The binder covered a long, largely hydrophobic stretch of helical surface, dotted with serines and asparagines, on a plasmid mobilization protein from Campylobacter upsaliensis. It was a 71-residue minibinder of two helices joined by a loop. All structures and outcomes here were computed, and none was measured.

Target sequence: MMKKINENEKKIIKKNIRFTPGEYSEIQKKAKELKMNFSQFVIFATLNKKSSSKKIPLFKELITQIAGTSNNLNQITRICNTQKSLNAHIVSNLILAINDLQEKIQIITKELNK

Starting binder: SKEELRRTLEDFARKLKNSIRINKNLLKVVKEAMKTGAFPEQLEELKNKLEEFIKTLEAIKEMVDEAIAAL

The predicted pose of the binder on its target:
């Protein structure tokens, strides 16, 4: 896959935006839930509300990673349900898989905000 | 095109819904296992991580749903 965008490109354009206190609080809450700063979240949410052809492939990659990891977790869950067993090794592997996916989500959301 | 974008976002929403369901099912399994008292620290950590992850997925799903509604 050829990328034409510098993933570490600095944000050099500044715009001033006014919010009501309620709007600001709600946006901060949603940003925290996604582990994003305010600016990251606003850019992310804008892409969800208003299509940008430059950002859609990156967002598609995010969804693909979430779905792939969730399918792997589902396979493990079905085995645990069938065997009525959940041992320490399985628990540790599940924690690692969730941590790995959370890290990927953070990386891709950082790229969405460039 | 708007129609292609709508189909893409709807596919995203479908995959997120399925992912949320899968992870909520796993959370149920973890909570049942916690009743046994086995591996209490590891299971508590897994429960907390999974709850946080589900909240993240739900927030992403809400944003995708809002994007669809705005078309």
């Amino acid at each position: 896959m050829m990328k034409k965008i510098n993933e570490n490109e600095k944000k050099i354009i500044k715009k001033n935006i006014r919010f009501t206190p309620g709007e600001y609080s709600e946006i901060q809450k949603k940003a925290k839930e996604l582990k994003m700063n305010f600016s990251q979240f606003v850019i992310f949410a804008t892409l969800n509300k208003k299509s940008s052809s430059k950002k859609i492939p990156l967002f598609k990659e995010l969804i693909t990673q979430i779905a792939g990891t969730s399918n792997n977790l589902n396979q493990i869950t079905r085995i645990c349900n069938t065997q009525k067993s959940l041992n320490a090794h399985i628990v540790s592997n599940l924690i690692l898989a969730i941590n790995d996916l959370q890290e990927k989500i953070q990386i891709i959301t950082k790229e969405l905000n460039k | 095109s708007k129609e292609e974008l709508r189909r893409t976002l709807e596919d995203f929403a479908r995959k997120l819904k399925n992912s949320i369901r899968i992870n909520k099912n796993l959370l149920k399994v973890v909570k049942e296992a916690m009743k046994t008292g086995a591996f209490p620290e590891q299971l508590e950590e897994l429960k907390n991580k999974l709850e946080e992850f589900i909240k993240t997925l739900e927030a992403i799903k809400e944003m995708v749903d809002e994007a669809i509604a705005a078309l």

Each variant was built on the best design so far, the working design, and compared with it. Swapped residues always belonged to the binder, and the residues they touched to the target.

The first variant combined I22N and L46G. Ile22, in the first helix, had rested on Ser70 and Asn74, and Leu46, in the second, on Val91, Leu94 and Ile95. Predicted binding strength was far lower than for the starting design, which was kept. No reliable complex emerged. Glycine probably left a hole against the hydrophobic patch and weakened the helix, though I22N may have shared the blame.

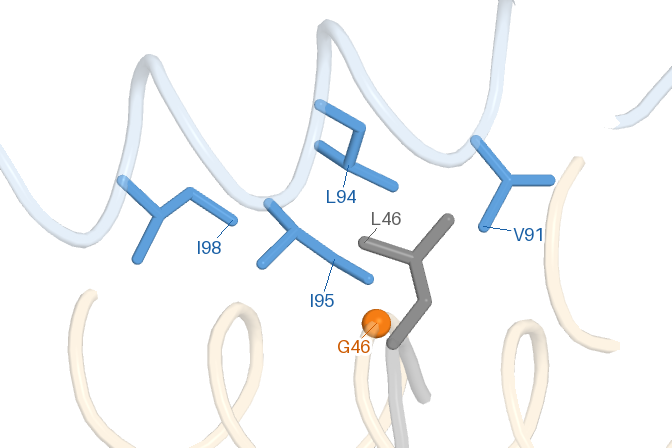
L46G beside the target's Val91, Leu94, Ile95 and Ile98, with the old side chain in gray, the new in orange and target residues in blue. Each close-up shows one of several predicted models, with close polar atoms joined by dashes; the discussion ignores those that don't recur across predictions.

Next came Q42K and F53I in the second helix. Gln42 had only grazed Ala88, Val91, Ser92 and Ile95, while Phe53 lay on Ile98, Leu101 and Gln102. The computed verdict was a large improvement, and this became the working design. Lys42 settled on Val91 and Ile95, and Ile53 added Ile105 to the old partners. Lysine's long stem and a smaller aliphatic group at 53 may both have fitted better.

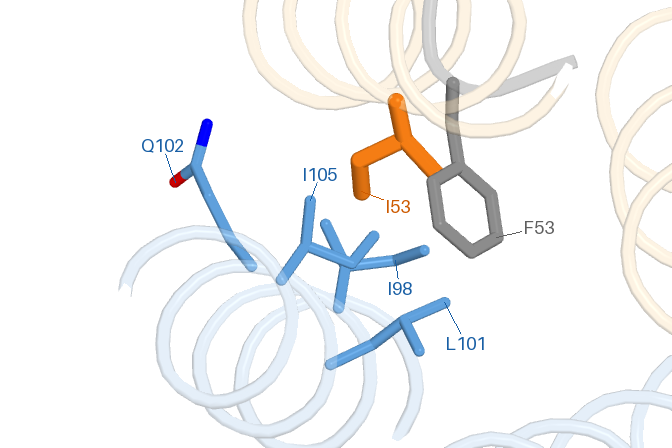
F53I among the target's Ile98, Leu101, Gln102 and Ile105.

N25D and M63K replaced an asparagine that brushed Thr77 and a methionine that lay on Phe44 and Leu112. The modeled complex suggested tighter binding, and both swaps were carried forward. Asp25 had no lasting partner, Lys63 only skimmed Leu112 and Asn113, and the binder's Ile60 gained Leu112. These contacts did not clearly explain the gain.

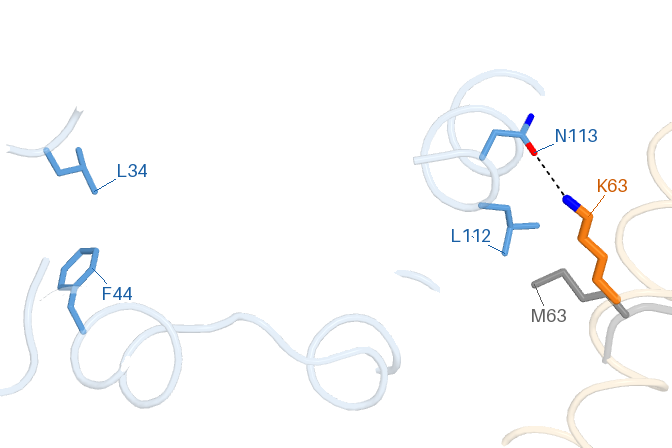
M63K near the target's Leu34, Phe44, Leu112 and Asn113.

F12R was paired with L57M. Phe12 had covered Phe59, Lys60 and Ile63, and Leu57 had touched Ile105. Predicted binding came out far weaker than for the working design. Met57 kept Ile105, but Arg12 lost Phe59. A positive charge beside the target's Lys60, in place of an aromatic ring, was the likelier cause.

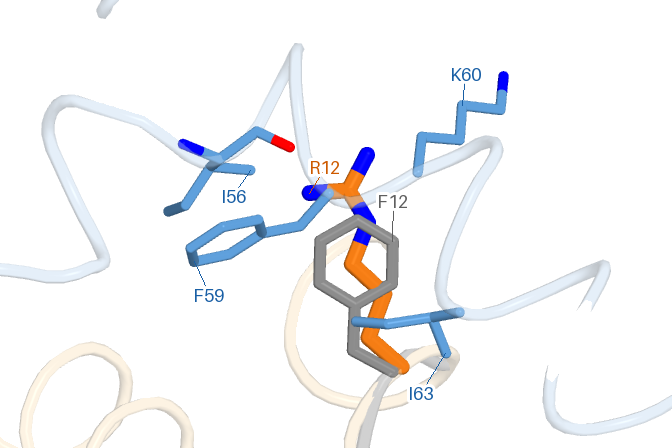
F12R with the target's Ile56, Phe59, Lys60 and Ile63, the old binder laid onto the new pose.

I22V, I53Y and T56S went in together. Ile22 had contacted Ser70, Leu73 and Asn74; Ile53 had spanned Ile98, Leu101, Gln102 and Ile105; and Thr56 had leaned on Ile105. The prediction was a large impairment, and the swaps were dropped. Val22 kept its partners, but neither Tyr53 nor Ser56 held Ile105. The binder's Lys42 also left Val91 and Ile95, so the bulky ring may have unseated the second helix.

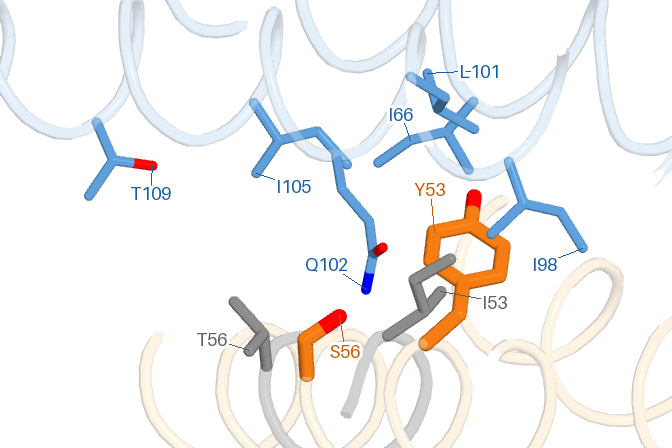
I53Y and T56S near the target's Ile98, Leu101, Gln102 and Ile105.

Another variant carried F12W, A33G and T56D. Phe12 had sat on Phe59, Lys60 and Ile63, Ala33 on Leu86, and Thr56 on Ile105. The model pointed to tighter binding, and all three swaps entered the working design. Trp12 extended to the target's Ile56, Gly33 hardly met Leu86, and Asp56 stayed on Ile105. Elsewhere, the binder's Leu26 gained Leu73 and its Val29 gained Cys80. The broader ring plausibly helped, but its share was not isolated.

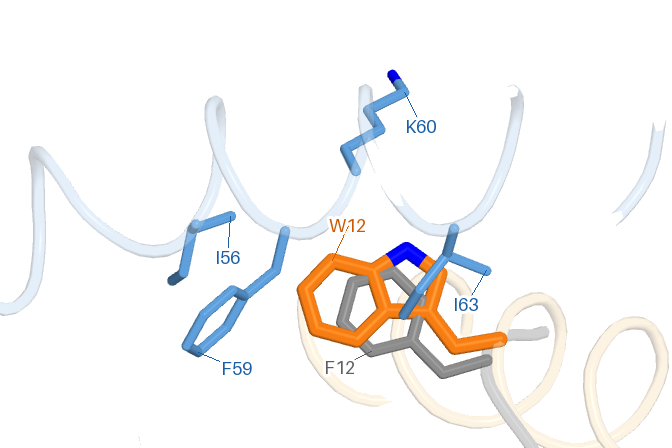
F12W against the target's Ile56, Phe59, Lys60 and Ile63.

D25L and L57E altered an aspartate that grazed Thr77 and a leucine that touched Ile105. Predicted binding strength was about level, so the working design stood. Leu25 found no stable partner, and Glu57 still reached Ile105. Position 57 apparently had enough access to water to accept a charge.

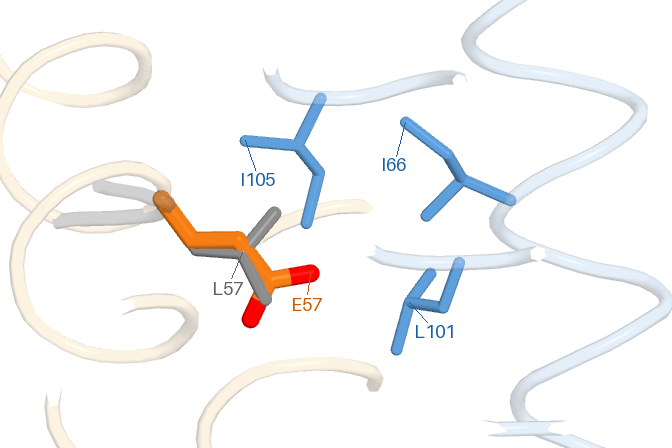
L57E beside the target's Ile66, Leu101 and Ile105.

N23Y came with E45Q. Asn23 had sat loosely among Ser70, Leu73, Ile98 and Leu101, and Glu45 had skimmed Ile95. The computed verdict was impairment, and neither was kept. Tyr23 hydrogen-bonded to Ser70 and pressed on Leu73 and Leu101, while Gln45 changed little. However, the binder's Ile22 and Leu26 both lost Leu73, suggesting that the ring displaced its neighbors.

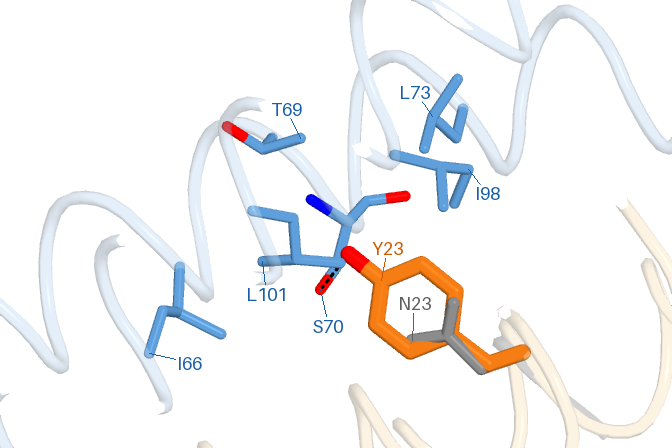
N23Y among the target's Ser70, Leu73, Ile98 and Leu101.

D56T, I60M and K63A lay toward the end of the second helix, where Asp56 had touched Ile105, Ile60 both Ile108 and Leu112, and Lys63 Leu112. The modeled complex suggested looser binding, and the variant was set aside. Thr56 added Leu34, Ala63 met Phe38 and Ser39, and Met60 only brushed Phe38, Ile66 and Ile108. The new contacts apparently did not make up for losing Leu112.

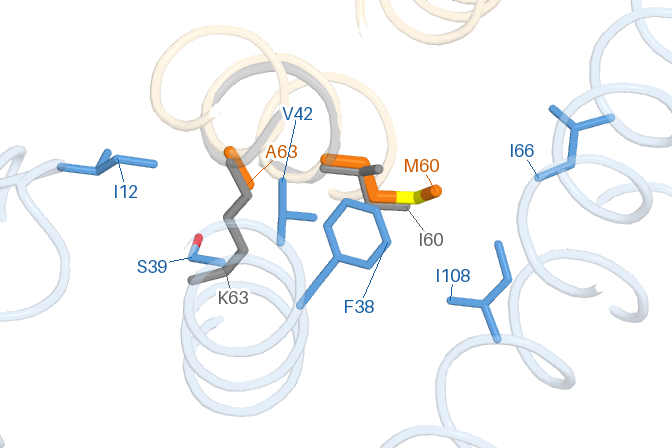
I60M and K63A near the target's Phe38, Ser39, Ile66 and Ile108, the old binder laid onto the new pose.

E45S and I53F changed the glutamate at the edge of Ile95 and the isoleucine on Ile98, Leu101, Gln102 and Ile105. Binding was predicted to be far weaker than for the working design. Ser45 remained marginal and Phe53 kept the same partners, but the binder's Lys15, Ile22 and Val29 lost contacts. As with tyrosine, a ring at 53 seemed to shift how the binder sat.

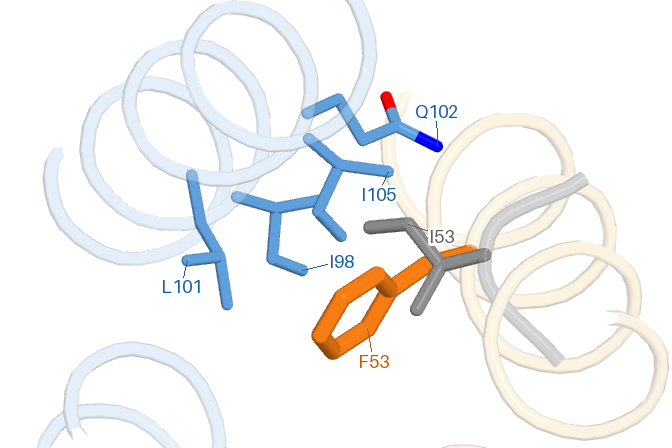
I53F against the target's Ile98, Leu101, Gln102 and Ile105.

S19D and L26E followed in the first helix. Ser19 had hydrogen-bonded to Ser70, and Leu26 had lain between Leu73 and Leu94. The prediction was a large impairment, and both were discarded. Asp19 kept the bond and added Ile66 and Ala67. Glu26 bonded to Thr77 and the Asn74 backbone but gave up Leu94. Partly burying acidic groups probably cost more than these bonds returned.

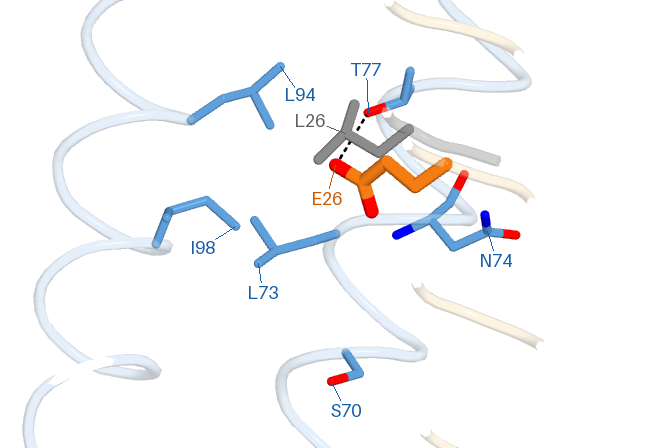
L26E among the target's Leu73, Asn74, Thr77 and Leu94.

K15Q was combined with L46R. Lys15 had stretched over Ile63 and Ala67, and Leu46 had nestled against Leu94, Ile95 and Ile98. The model indicated far looser binding, leaving the working design unchanged. It gave no dependable pose. Arginine likely forced a bulky charge into a greasy site, although the effect of K15Q could not be separated.

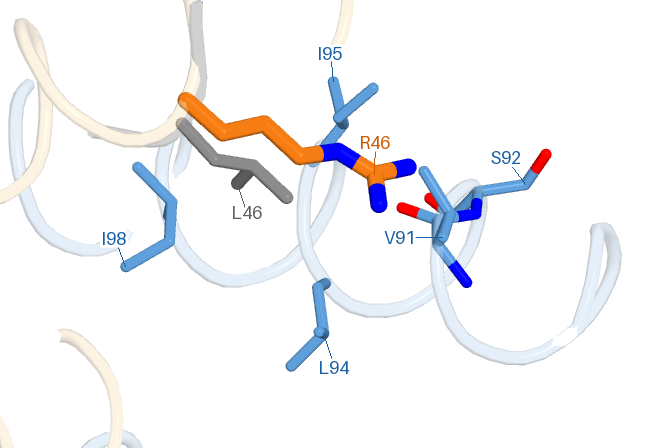
L46R near the target's Leu94, Ile95 and Ile98, the variant laid onto the earlier design's pose.

N23M and L43M replaced the asparagine lying loosely by Ser70 and Leu73, and a leucine on Leu86. Predicted binding strength was roughly the same, and neither was adopted. Met23 fitted against Ser70, Leu73 and Leu101, and Met43 kept Leu86. Unlike tyrosine, the flexible methionine seemed to fit without pushing its neighbors off Leu73.

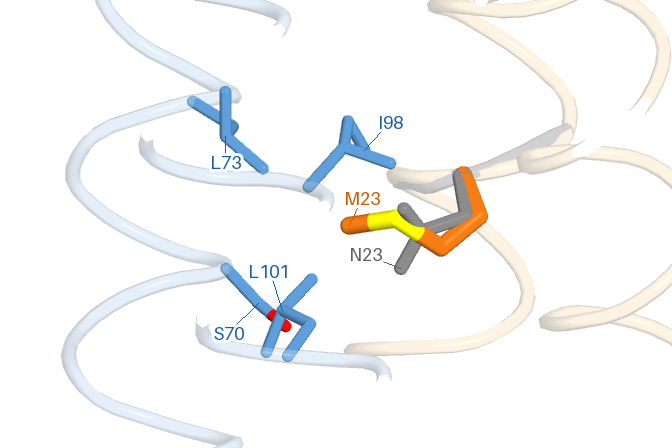
N23M among the target's Ser70, Leu73, Ile98 and Leu101.

D25N and F39A concerned the aspartate near Thr77 and the loop phenylalanine that covered Asn87, Ala88 and Val91. The computed verdict was little change, so the working design stayed. Asn25 still grazed Thr77, and Ala39 had no lasting contact. The loop's ring evidently contributed less than its contacts implied.

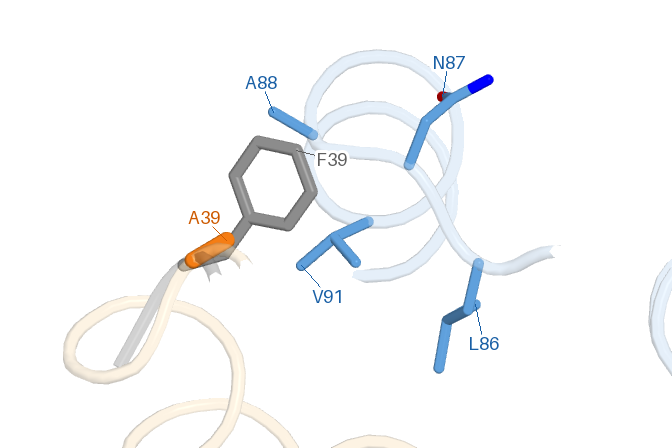
F39A beside the target's Leu86, Asn87, Ala88 and Val91.

K42N and K49P removed two lysines from the second helix. Lys42 had lain on Val91 and Ile95, and Lys49 had rested on Ile98 while hydrogen-bonding to Asn99. The modeled complex suggested much looser binding, and the variant was dropped. Asn42 bonded to Ser92 and the Ala88 backbone but lost Ile95, and Pro49 scarcely reached Ile98 or Gln102. Proline, lacking a backbone NH, probably also distorted the helix.

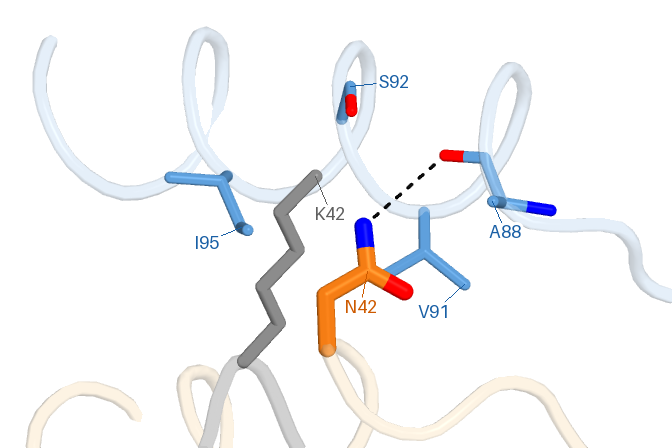
K42N near the target's Ala88, Val91, Ser92 and Ile95.

I22N returned alongside D25H. Ile22 had been on Ser70, Leu73 and Asn74, and Asp25 just within reach of Thr77. Predicted binding fell far below that of the working design. Asn22 bonded to Asn71 but lost Leu73, while His25 lay on Thr77 and bonded to Asn81. Since other swaps at 25 had been tolerated, lost hydrophobic packing at 22 was the stronger suspect.

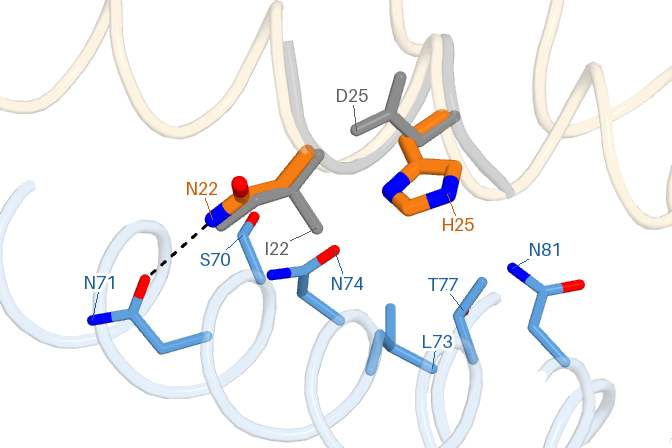
I22N and D25H near the target's Asn71, Leu73, Thr77 and Asn81.

L26Q, L46P and L57F changed the leucines that had touched, respectively, Leu73 and Leu94; Leu94, Ile95 and Ile98; and Ile105. The prediction was a large impairment, and none was retained. The binder could not be placed reliably. A mid-helix proline at 46 or a polar group at 26 could each have been responsible.

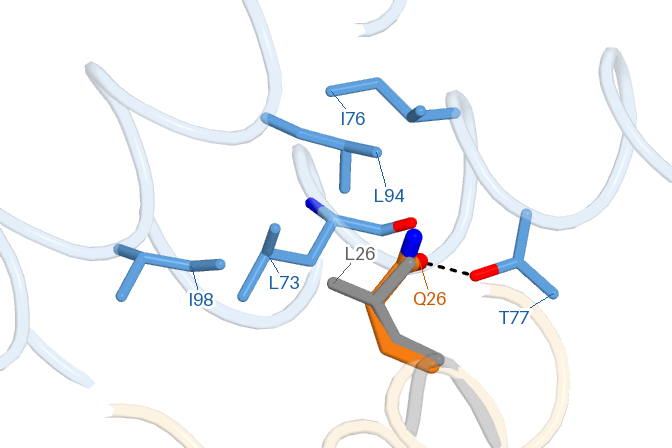
L26Q near the target's Leu73, Thr77, Leu94 and Ile98.

S19A and I53M replaced the serine bonded to Ser70 and the isoleucine spanning Ile98, Leu101, Gln102 and Ile105. The model suggested essentially unchanged binding, and the working design remained. Ala19 only brushed Ile66 and Ser70, while Met53 kept all of isoleucine's partners. The hydrogen bond looked dispensable, and another nonaromatic hydrophobe seemed to suit 53.

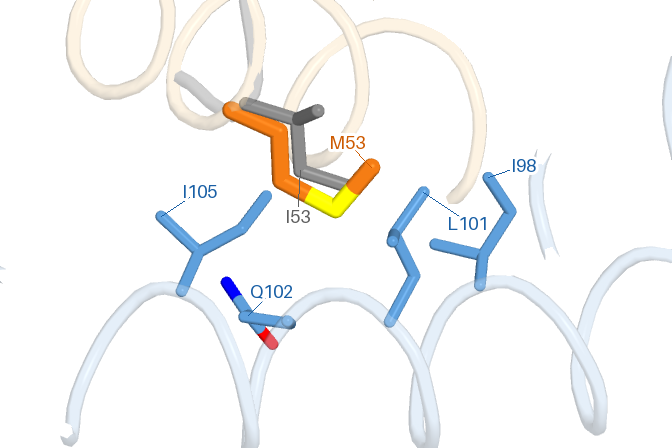
I53M against the target's Ile98, Leu101, Gln102 and Ile105.

I22V, K42R and L57N were tried together. Ile22 had contacted Ser70, Leu73 and Asn74, Lys42 had covered Val91 and Ile95, and Leu57 had met Ile105. Predicted binding strength was about level, and the swaps were not taken up. All kept their partners, and Arg42 added a hydrogen bond to Ser92. Valine's apparent tolerance here pointed to I53Y or T56S as the cause of the earlier loss.

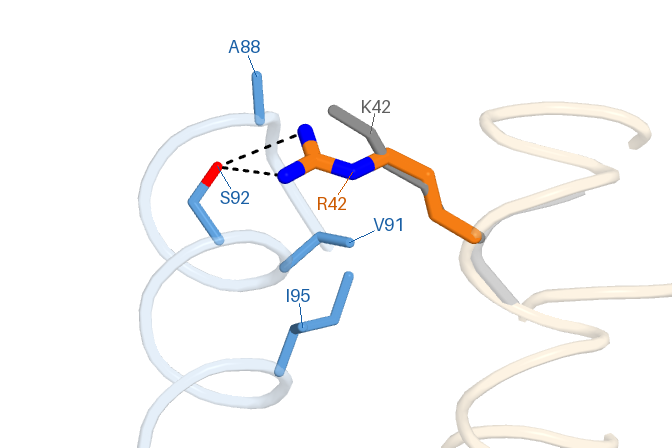
K42R beside the target's Ala88, Val91, Ser92 and Ile95.

The best design overall was the sixth variant, which carried F12W, N25D, A33G, Q42K, F53I, T56D and M63K. Its complex was modeled with confidence, and it was predicted to bind far better than the starting design.

Final binder: SKEELRRTLEDWARKLKNSIRINKDLLKVVKEGMKTGAFPEKLEELKNKLEEIIKDLEAIKEKVDEAIAAL

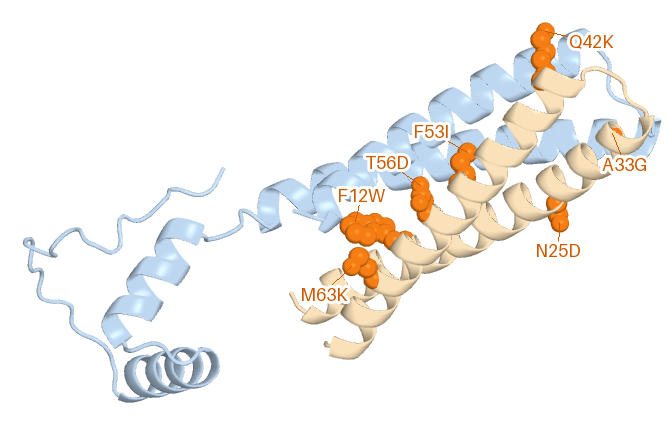
The final complex, with the target in pale blue, the binder in pale orange and side chains that differ from the start as orange spheres.

Although swaps were never tested singly, the predictions favored a continuous hydrophobic face on the binder. It ran from an aromatic residue at 12, over the target's Phe59 and Ile63, through isoleucine or valine at 22 and leucine at 26, around the target's Leu73. On the second helix they favored leucine at 46 against the target's Leu94, Ile95 and Ile98, isoleucine or methionine at 53 reaching its Ile105, and isoleucine at 60 on its Leu112. Long-stemmed basic residues suited the edges: lysine or arginine at 42, and lysine at 49. Binder positions 25, 39, 43 and 57 appeared more forgiving.

The predictions argued against rings at 23 or 53, arginine at 12, aspartate at 19, polar or charged groups at 22, 26 or 46, and glycine or proline in the middle of the second helix's binding face. In these models, new hydrogen bonds did not compensate for lost hydrophobic packing.